# An antibody against holo-[acyl-carrier-protein] synthase, mutant by mutant

A small serine on an exposed loop sits where both chains of this antibody meet their target, the holo-[acyl-carrier-protein] synthase of Lachnospiraceae. Every structure and effect on binding here comes from computer prediction, not measurement.

Target: MILGIGCDLLEIGRMERLLRRRTGLNRIFTERELSHAAGRSAVLAGDFCVKEALSKAFGTGLSAFSLPEVEVLRDPAGKPYVVLYGRARALYERLGGRRILVSISDTRELVMAQALLEG

Starting antibody Fv: VH: QVQLVQSGAEVKKPGASVKVSCKASGYNIEVTLMNWMRQAPGQGLEWMGWIFEFADKTTYADKFQGRVTFTLDTSISTAYMELSRLRSDDTAVYYCARLYPPDDGSNDDDTIWGQGTLVTVSS VL: DVVMTQSPLSLPVTLGQPASISCRSSQSLYYGNRISLLHWYLQKPGQSPQLLIYLESNRASGVPDRFSGSGSGTDFTLKISRVEAEDVGVYYCMQNVYDIYTFGQGTKLEIK

Folding the sequences together gives this model.
């Protein structure tokens, strides 16, 4: 059963500008996300979009958990998936979540992500 | 050192507007929720809303919807709260704050309050 | 709108004695009883509020273990096992469900 769906869109240039400031990234991203991205703005923009899309799929908004509590990783085939911690994990379990599916798509200028919460 | 420093006290007449500034140092205000609260004399804290600049999102408490506007100027690391059509019951100390509760055991780095700005509305 | 109601509003306590503060939410839980985006803050005289308890029962870093939080559904409690002089101030509960923050009215703790 689908419990929620969310999507998000971000201009990659906004992430590029944030990366040039080089401060506050740990408020959004885990060390593994930063390491995997290796400075690539499109990758981090995609990871951010997943986190925001999932907040919409939960229906709780952005204040309910910190963004690093949704960790966006890649499997060996390069497919994105999420790992949840803390308040994000608690919300997922309380909502009756069994699986989260995510997808990321980009152009040269935009990235989009979708998150689907199954119960 | 991380701190939030607010503009000075203001006296306004009913019907006017006030714009309170909140200058951050020591961190990037773009990537966190910036909250605004107020505290009327002898009263408790009242939340007015938040802005999260990087996410391009703003949330206002229903009571203030239509009268309050939050903005940021990231080039000077400053947040603003403007409240219009002031009434005498808007007399309060107004605070900016970062209110993220910690989720990993750290605490004081995630909660920072400005010193407050007294706004007095009197005829 | 979520209303957070604290009691008592004024709490005189003798040094070394226990104290207990209640907080009640006006709405039953939208996600059920186990999700508690409920936090406790202390505003000491002349200071900014500081976080004491997050997510109902977790002590913030550096908070003494004489502070504890508990709750069930819409009813939450902050306890201080032995009040010390430094505990004087106004205690607030706060809930942030749905990106809306709501403070209780505050409980002013004073030494008799």
């Amino acid at each position: 059963m689908i419990l929620g769906i969310g999507c998000d869109l971000l201009e990659i240039g906004r992430m590029e500008r944030l990366l040039r400031r080089r401060t506050g990234l740990n408020r959004i991203f885990t060390e593994r996300e930063l390491s995997h991205a290796a400075g690539r703005s499109a990758v981090l923009a995609g990871d951010f979009c997943v986190k925001e899309a999932l907040s919409k799929a939960f229906g709780t908004g952005l204040s309910a958990f910190s963004l690093p509590e949704v960790e966006v990783l890649r499997d060996p085939a390069g497919k994105p998936y999420v790992v949840l911690y803390g308040r994000a994990r608690a919300l997922y379990e309380r909502l009756g979540g069994r699986r989260i599916l995510v997808s990321i798509s980009d152009t040269r200028e935009l990235v989009m992500a979708q998150a689907l919460l199954e119960g | 050192q991380v701190q939030l420093v607010q503009s000075g006290a203001e006296v306004k007449k009913p019907g006017a507007s006030v714009k309170v500034s909140c200058k951050a140092s020591g961190y990037n205000i773009e990537v966190t929720l910036m909250n605004w609260m107020r505290q009327a004399p002898g009263q408790g804290l009242e939340w007015m809303g938040w802005i999260f600049e990087f996410a391009d999102k703003t949330t206002y408490a229903d009571k203030f919807q239509g009268r309050v506007t939050f903005t940021l100027d990231t080039s000077i690391s400053t947040a603003y709260m403007e409240l219009s059509r002031l009434r005498s019951d808007d007399t309060a100390v107004y605070y900016c704050a970062r209110l993220y509760p910690p989720d990993d055991g750290s605490n004081d780095d995630d909660t920072i309050w400005g010193q407050g700005t007294l706004v007095t509305v009197s005829s | 709108d979520v209303v957070m109601t604290q009691s008592p509003l004024s709490l005189p306590v003798t040094l070394g004695q226990p104290a207990s503060i209640s907080c009640r939410s006006s709405q039953s839980l939208y996600y059920g009883n186990r999700i508690s985006l409920l936090h406790w803050y202390l505003q000491k005289p002349g200071q900014s509020p500081q976080l004491l308890i997050y997510l109902e029962s977790n002590r913030a870093s550096g908070v003494p273990d004489r502070f504890s939080g508990s709750g069930s559904g819409t009813d939450f409690t902050l306890k201080i096992s032995r009040v010390e002089a430094e505990d004087v101030g106004v205690y607030y509960c706060m809930q942030n469900v749905y990106d809306i923050y709501t403070f209780g009215q505050g409980t002013k703790l004073e030494i008799k």

HC and LC mark the antibody's heavy and light chains, and residues without a prefix belong to the target. Numbering runs sequentially along each chain.

The serine is S63, which CDR-L3 holds through hydrogen bonds. HC V31 and HC F54 rest against a largely helical patch around L18, while CDR-H3 reaches toward S66 and R87. Each mutant is built from, and compared with, the best design so far: the working design.

## The loops around S63 and S66

Problem: Is the LC Y98S mutant predicted to hold onto the target as well as the starting design?

Solution: Yes, about as well. In CDR-L3, the tyrosine only grazes G59 and T60, and serine still brushes T60, so there seems little to lose. The working design keeps its tyrosine.

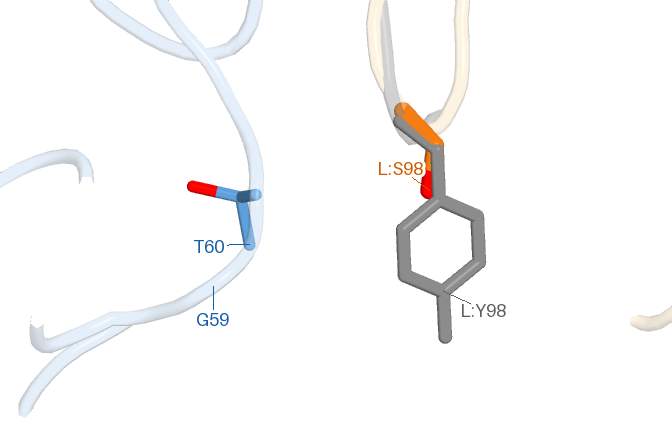
LC Y98S beside G59 and T60, with the old side chain in gray, the new one in orange and target residues in blue. Here and below, any dashes link polar atoms that lie close in one sampled model; the text counts only contacts that most of the models share.

Problem: Does HC N28D + HC K57L + HC Y100M + LC R34Y make this a better binder?

Solution: No, it is predicted to be far worse. Beforehand, HC N28 hydrogen-bonds to the T23 backbone, HC K57 leans on L62, and HC Y100 and LC R34 make only glancing contact. The mutant cannot be placed reliably on the target, so no single mutation can be blamed. All are dropped.

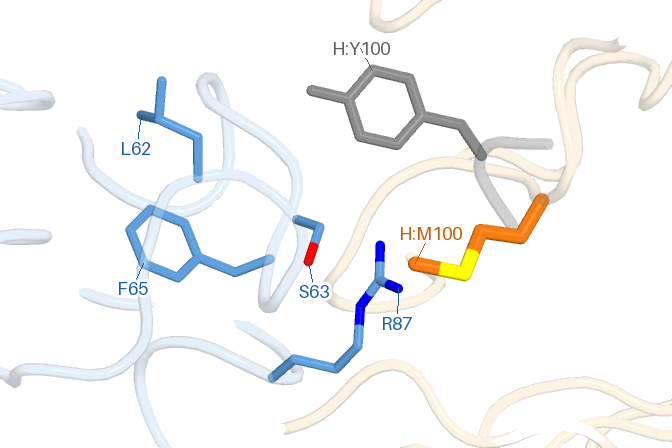
HC Y100M laid onto the earlier design's pose, near L62, S63, F65 and R87.

Problem: Does HC D103N raise, lower or preserve predicted binding?

Solution: It raises it. The CDR-H3 aspartate hydrogen-bonds to S66 but also presses against E69, another negative charge. Asparagine, similar in shape but neutral, only skims S66. Relief from an uncompensated repulsion probably explains the gain, and this mutant becomes the working design.

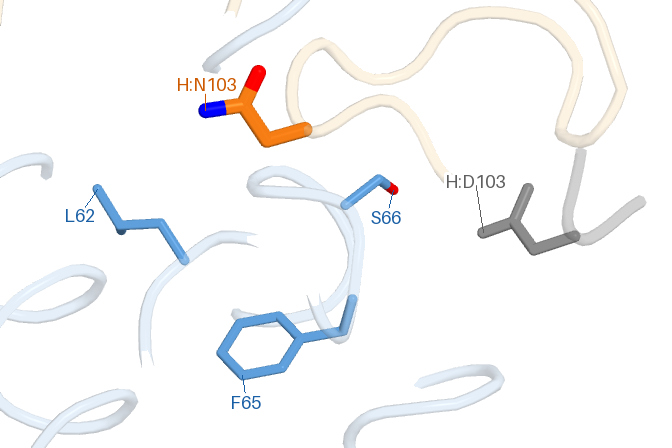
HC D103N near L62, F65 and S66, with the old binder laid onto the new pose.

Problem: Relative to the working design, would HC V31W + HC R98P + HC P101D + LC D99I be expected to raise or lower binding?

Solution: Lower it, most likely by a lot. HC V31 normally nestles among L18, G24, R27 and I28, and LC D99 hydrogen-bonds to L62 and S63. HC R98 lies near R27, and HC P101 brushes S63 and R87. Tryptophan may be too bulky, and an isoleucine side chain cannot hydrogen-bond, but without a trustworthy model of this complex these remain guesses. The set is discarded.

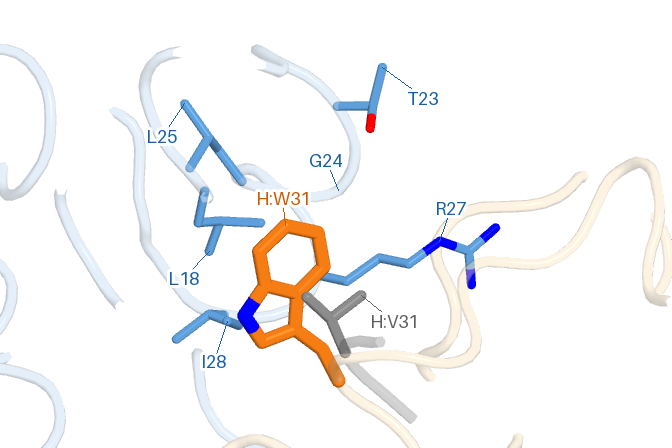
HC V31W laid onto the earlier design's pose, among L18, G24, R27 and I28.

Problem: Does the HC L33K mutant still hold onto the target as well as before?

Solution: No, it is predicted to hold on less well. The CDR-H1 leucine sits against S63, whereas lysine hardly reaches L62 or S63. HC F52 also loses its packing with L67, and LC Y101 with S63. That loosening appears to outweigh a new salt bridge from HC K57 to D8, and the mutant is set aside.

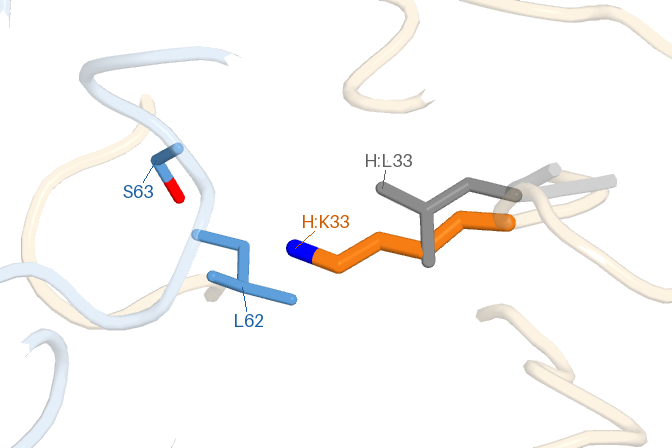
HC L33K next to L62 and S63.

## The side facing R87 and L91

Problem: Does HC P101V make the antibody a better binder?

Solution: No, a worse one in the prediction. This CDR-H3 proline lightly touches S63 and R87, and with valine the backbone gains a hydrogen bond to R87. The contacts do not explain the decline. Proline stays.

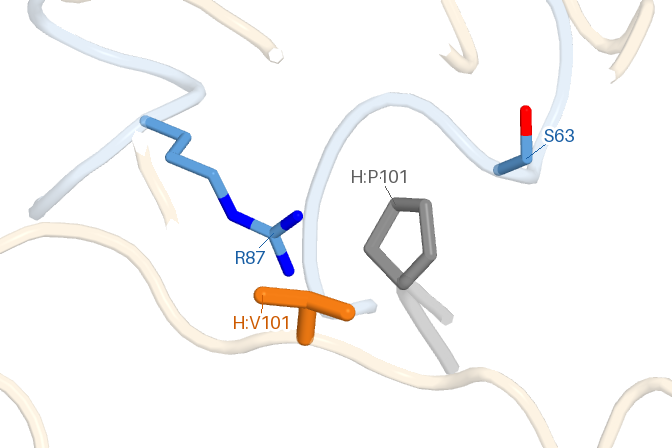
HC P101V with S63 and R87.

Problem: Is LC Y31I predicted to raise, lower or preserve binding?

Solution: It raises it greatly. In the working design, this CDR-L1 tyrosine lies against A64 and L91. Isoleucine contacts R87 and L91 and forms a backbone-to-backbone hydrogen bond with L91, while LC Y30 settles onto R94 and LC I35 onto R87. A compact, branched hydrophobe seems to let the whole loop seat against this helix. The mutation is carried forward.

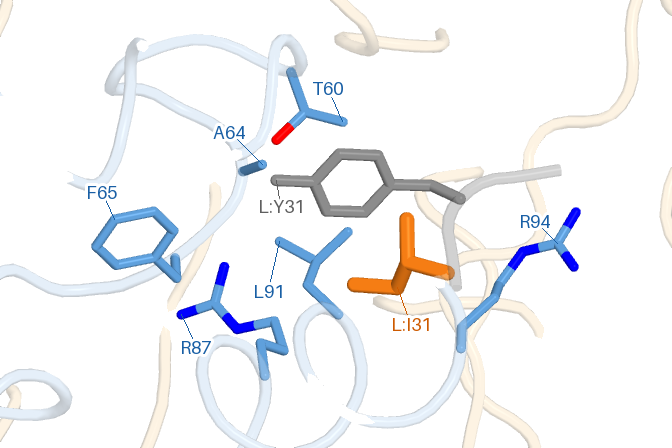
LC Y31I with A64, R87, L91 and R94.

Problem: Would HC L33K + HC Y100G + HC N103D + HC G105F be expected to raise or lower binding, compared with the working design?

Solution: Raise it, most likely. HC K33 trades leucine's packing against S63 for a hydrogen bond to the L62 backbone, and HC G100 gives up a faint touch on R87. HC D103 keeps the S66 hydrogen bond and again faces E69, but now has a salt bridge to R87. HC F105 covers T30, P68, E69 and Y85, where glycine had no lasting contact.

The lysine and the aspartate each fared worse in an earlier setting, so their surroundings may matter, although no single mutation can take the credit. The whole set joins the working design.

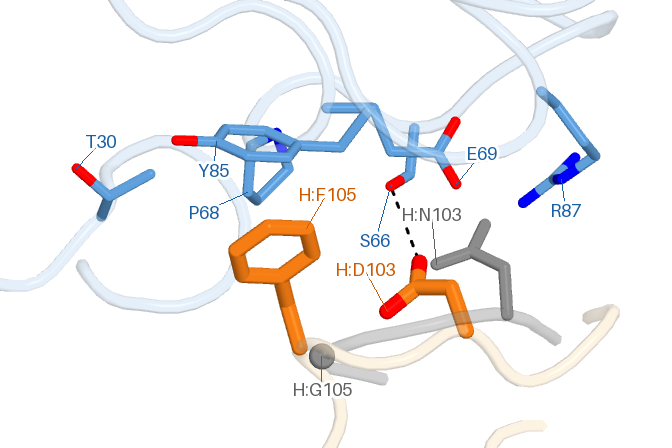
HC N103D + HC G105F with T30, S66, P68, E69, Y85 and R87.

## Hydrophobic contacts on both chains

Problem: Does the HC F54W mutant keep its hold on the target?

Solution: Yes, its predicted hold is about the same. The CDR-H2 phenylalanine fills a pocket lined by L10, R14, M15, L18, I28 and F48. Tryptophan exchanges packing with L10 and R14 for L19, L25 and F29, and retains the backbone hydrogen bond to R14. Either ring apparently suits this greasy pocket, and phenylalanine stays.

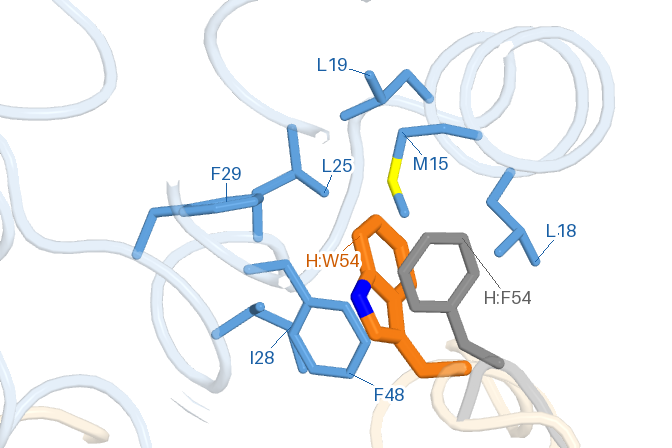
HC F54W among M15, L18, L19, L25, I28, F29 and F48.

Problem: Does LC L37I make for a better binder?

Solution: No, predicted binding is much the same. Leucine and isoleucine both rest on A64 from CDR-L1, as might be expected of side chains so alike in size and greasiness. The working design is unchanged.

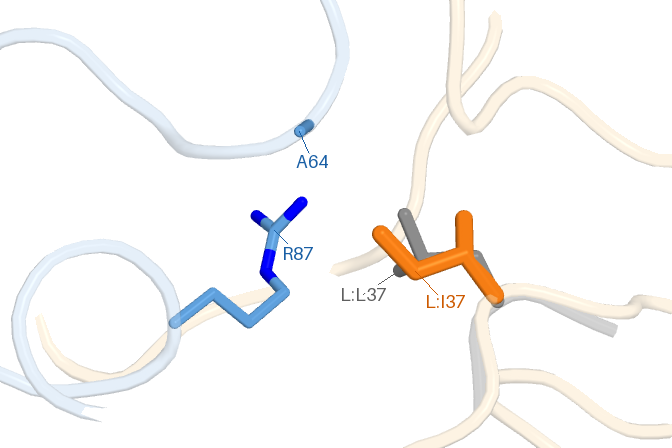
LC L37I beside A64 and R87.

Problem: Does LC I31Y raise, lower or preserve modelled binding?

Solution: It lowers it sharply. Isoleucine's contact with R87 and backbone bond to L91 give way to a tyrosine that hydrogen-bonds to the A57 backbone and lies against F58 and G59. The links from HC K33 to L62 and HC D103 to R87 also break, suggesting that this position helps seat both chains. Isoleucine is retained.

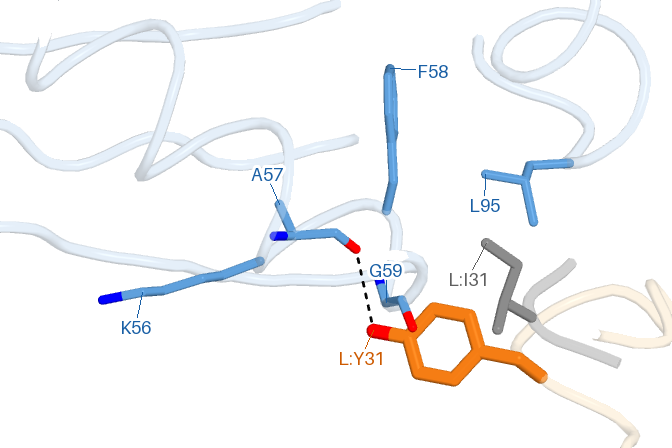
LC I31Y near A57, F58 and G59, with the old binder laid onto the new pose.

Problem: Would LC I31Q be expected to raise or lower binding?

Solution: Most likely lower it, and steeply. Glutamine only skims T60, A64, A90, L91 and R94, replacing neither the R87 packing nor the L91 backbone bond. Being slimmer than tyrosine is apparently not enough, and a nonpolar surface probably matters too. The mutant is dropped.

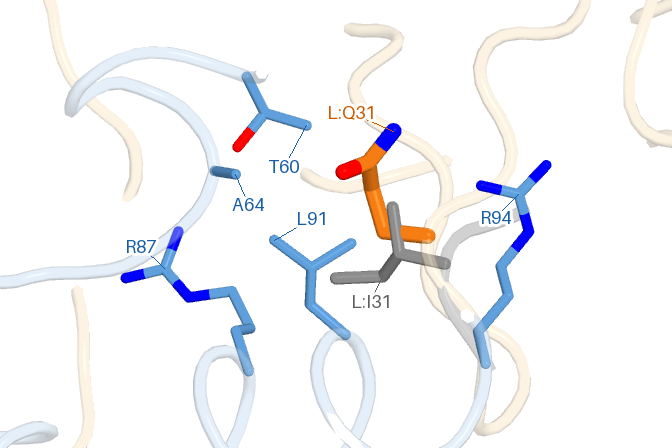
LC I31Q with T60, A64, R87, L91 and R94.

Problem: Does the HC F105G mutant still hold on as well as the working design?

Solution: Yes, about as well in the prediction. Glycine gives up all of the ring's contact with T30, P68, E69 and Y85. That packing looks substantial but seems dispensable, which suggests that the earlier combined gain rests on the other mutations. With nothing gained by removing it, phenylalanine remains.

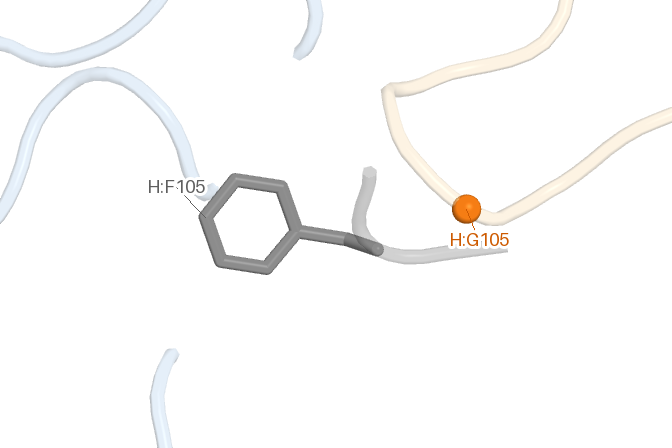
HC F105G with the old binder laid onto the new pose and no target residue near enough to draw.

Problem: Does HC P101Q make this a better binder?

Solution: No, it is predicted to be no different. Proline now rests on R87, which glutamine merely brushes, so this contact appears to matter little. The earlier trouble with valine therefore implies no strict need for proline. The working design stands.

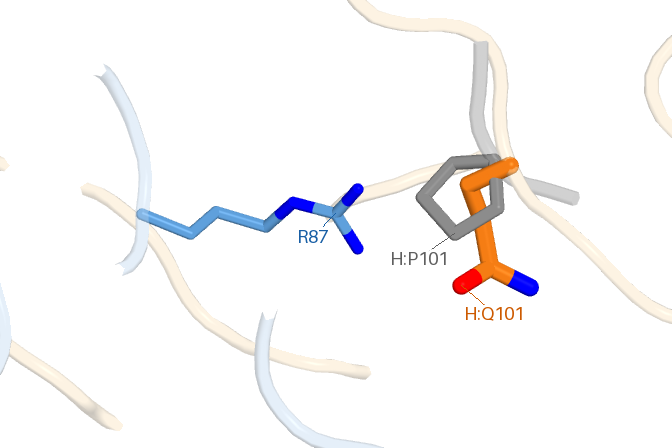
HC P101Q beside R87.

## CDR-H2 and the light-chain loops

Problem: Does HC A55K raise, lower or preserve predicted binding?

Solution: It lowers it by a wide margin. The CDR-H2 alanine sits just within reach of F48, E52 and L62. Lysine forms salt bridges with D8 and E52 and a hydrogen bond to the L9 backbone, but the antibody shifts: HC V31 comes away from G24 and R27, and HC T32 from R27. The new charge pairs seem to cost more in CDR-H1 packing than they return. Alanine stays.

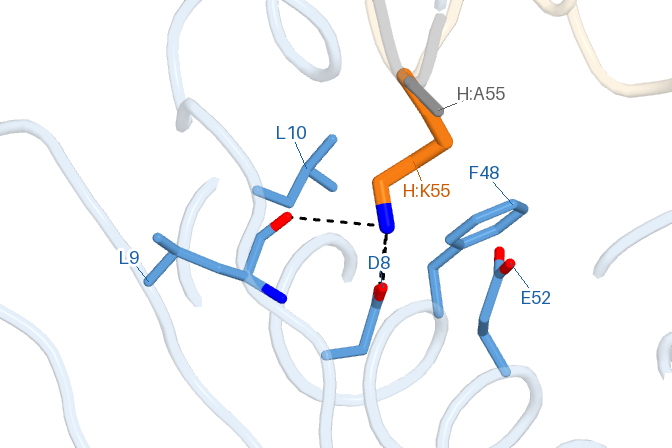
HC A55K near D8, L9, F48 and E52, with the old binder laid onto the new pose.

Problem: Relative to the working design, would HC N28D + HC F54M + HC A55W + LC L55Y be expected to raise or lower binding?

Solution: Lower it greatly, most likely. HC D28 still bonds to T23 and adds a salt bridge to R21, HC W55 presses on residues that alanine only grazed, and LC Y55 adds a hydrogen bond to the existing R87 contact. However, HC M54 lacks phenylalanine's reach to L10 and I28, HC K33 loses its bond to L62, and HC F52 leaves L67. A less filled pocket or crowding beside it could be responsible, but the causes cannot be separated. None of these mutations is kept.

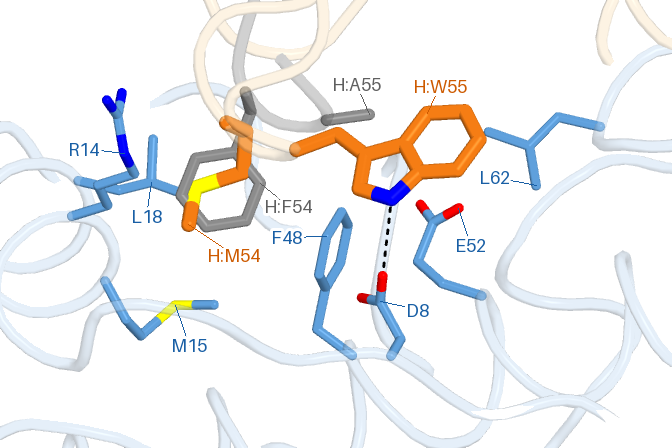
HC F54M + HC A55W among R14, M15, L18, F48, E52 and L62.

Problem: Does the LC I31R mutant hold onto the target as well as before?

Solution: No, it is predicted to hold on far less well. Arginine abandons R87 and L91 to hydrogen-bond to the F58 backbone and lie against L95. As with tyrosine, HC K33 and HC D103 lose their bonds to L62 and R87. A long, charged side chain probably cannot settle where isoleucine does, and the mutant is discarded.

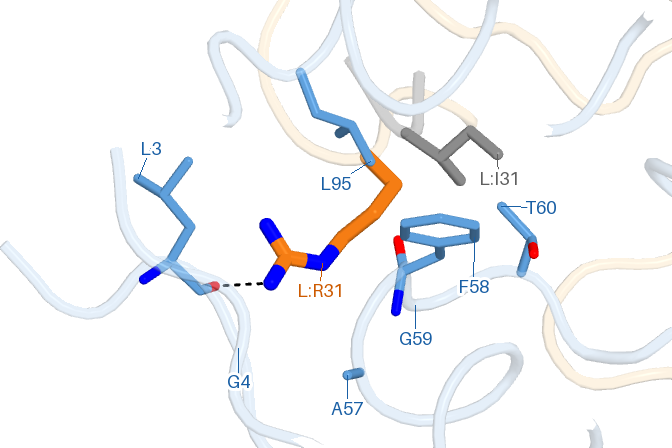
LC I31R near F58, G59 and L95, with the old binder laid onto the new pose.

## The whole interface

The best design overall carries HC L33K + HC Y100G + HC G105F + LC Y31I, with HC D103 restored to its starting identity. It is predicted to bind far better than the starting antibody, and its interface is modelled with confidence.

Final design: VH: QVQLVQSGAEVKKPGASVKVSCKASGYNIEVTKMNWMRQAPGQGLEWMGWIFEFADKTTYADKFQGRVTFTLDTSISTAYMELSRLRSDDTAVYYCARLGPPDDFSNDDDTIWGQGTLVTVSS VL: DVVMTQSPLSLPVTLGQPASISCRSSQSLYIGNRISLLHWYLQKPGQSPQLLIYLESNRASGVPDRFSGSGSGTDFTLKISRVEAEDVGVYYCMQNVYDIYTFGQGTKLEIK

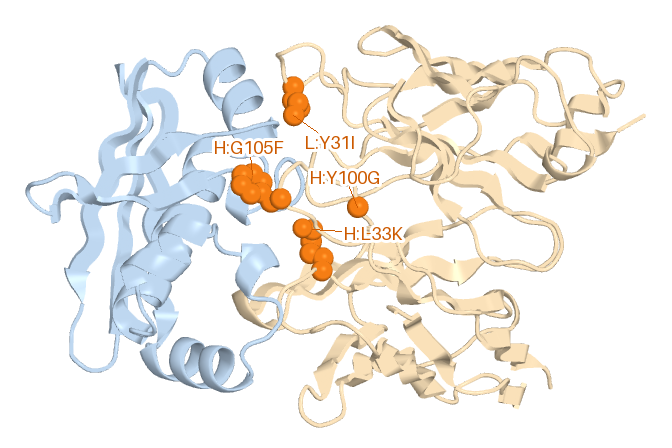
The final complex, with the target in pale blue, the binder in pale orange and the side chains that differ from the start as orange spheres.

The predictions most clearly favor a compact hydrophobe at LC position 31, against R87 and L91. Isoleucine serves well, while tyrosine, glutamine and arginine all fare far worse. In the pocket around M15, L18 and F48, either phenylalanine or tryptophan suits HC position 54, with a small alanine favored next door.

The modelled interface also rests on HC V31 packing around L18 and R27, LC D99 hydrogen-bonding to L62 and S63, and the acidic HC E30 and HC D110 pairing with R21 and R27, though none is tested alone. HC K33, HC G100 and HC D103 are favored in combination. Outside that setting, leucine at HC position 33 and neutral asparagine at HC position 103 do better.

There is some freedom at LC positions 37 and 98 and HC position 105, and HC position 101 accepts glutamine but not valine. The predictions argue against placing an acid beside E69 without a compensating partner, and against adding salt bridges at the expense of existing packing.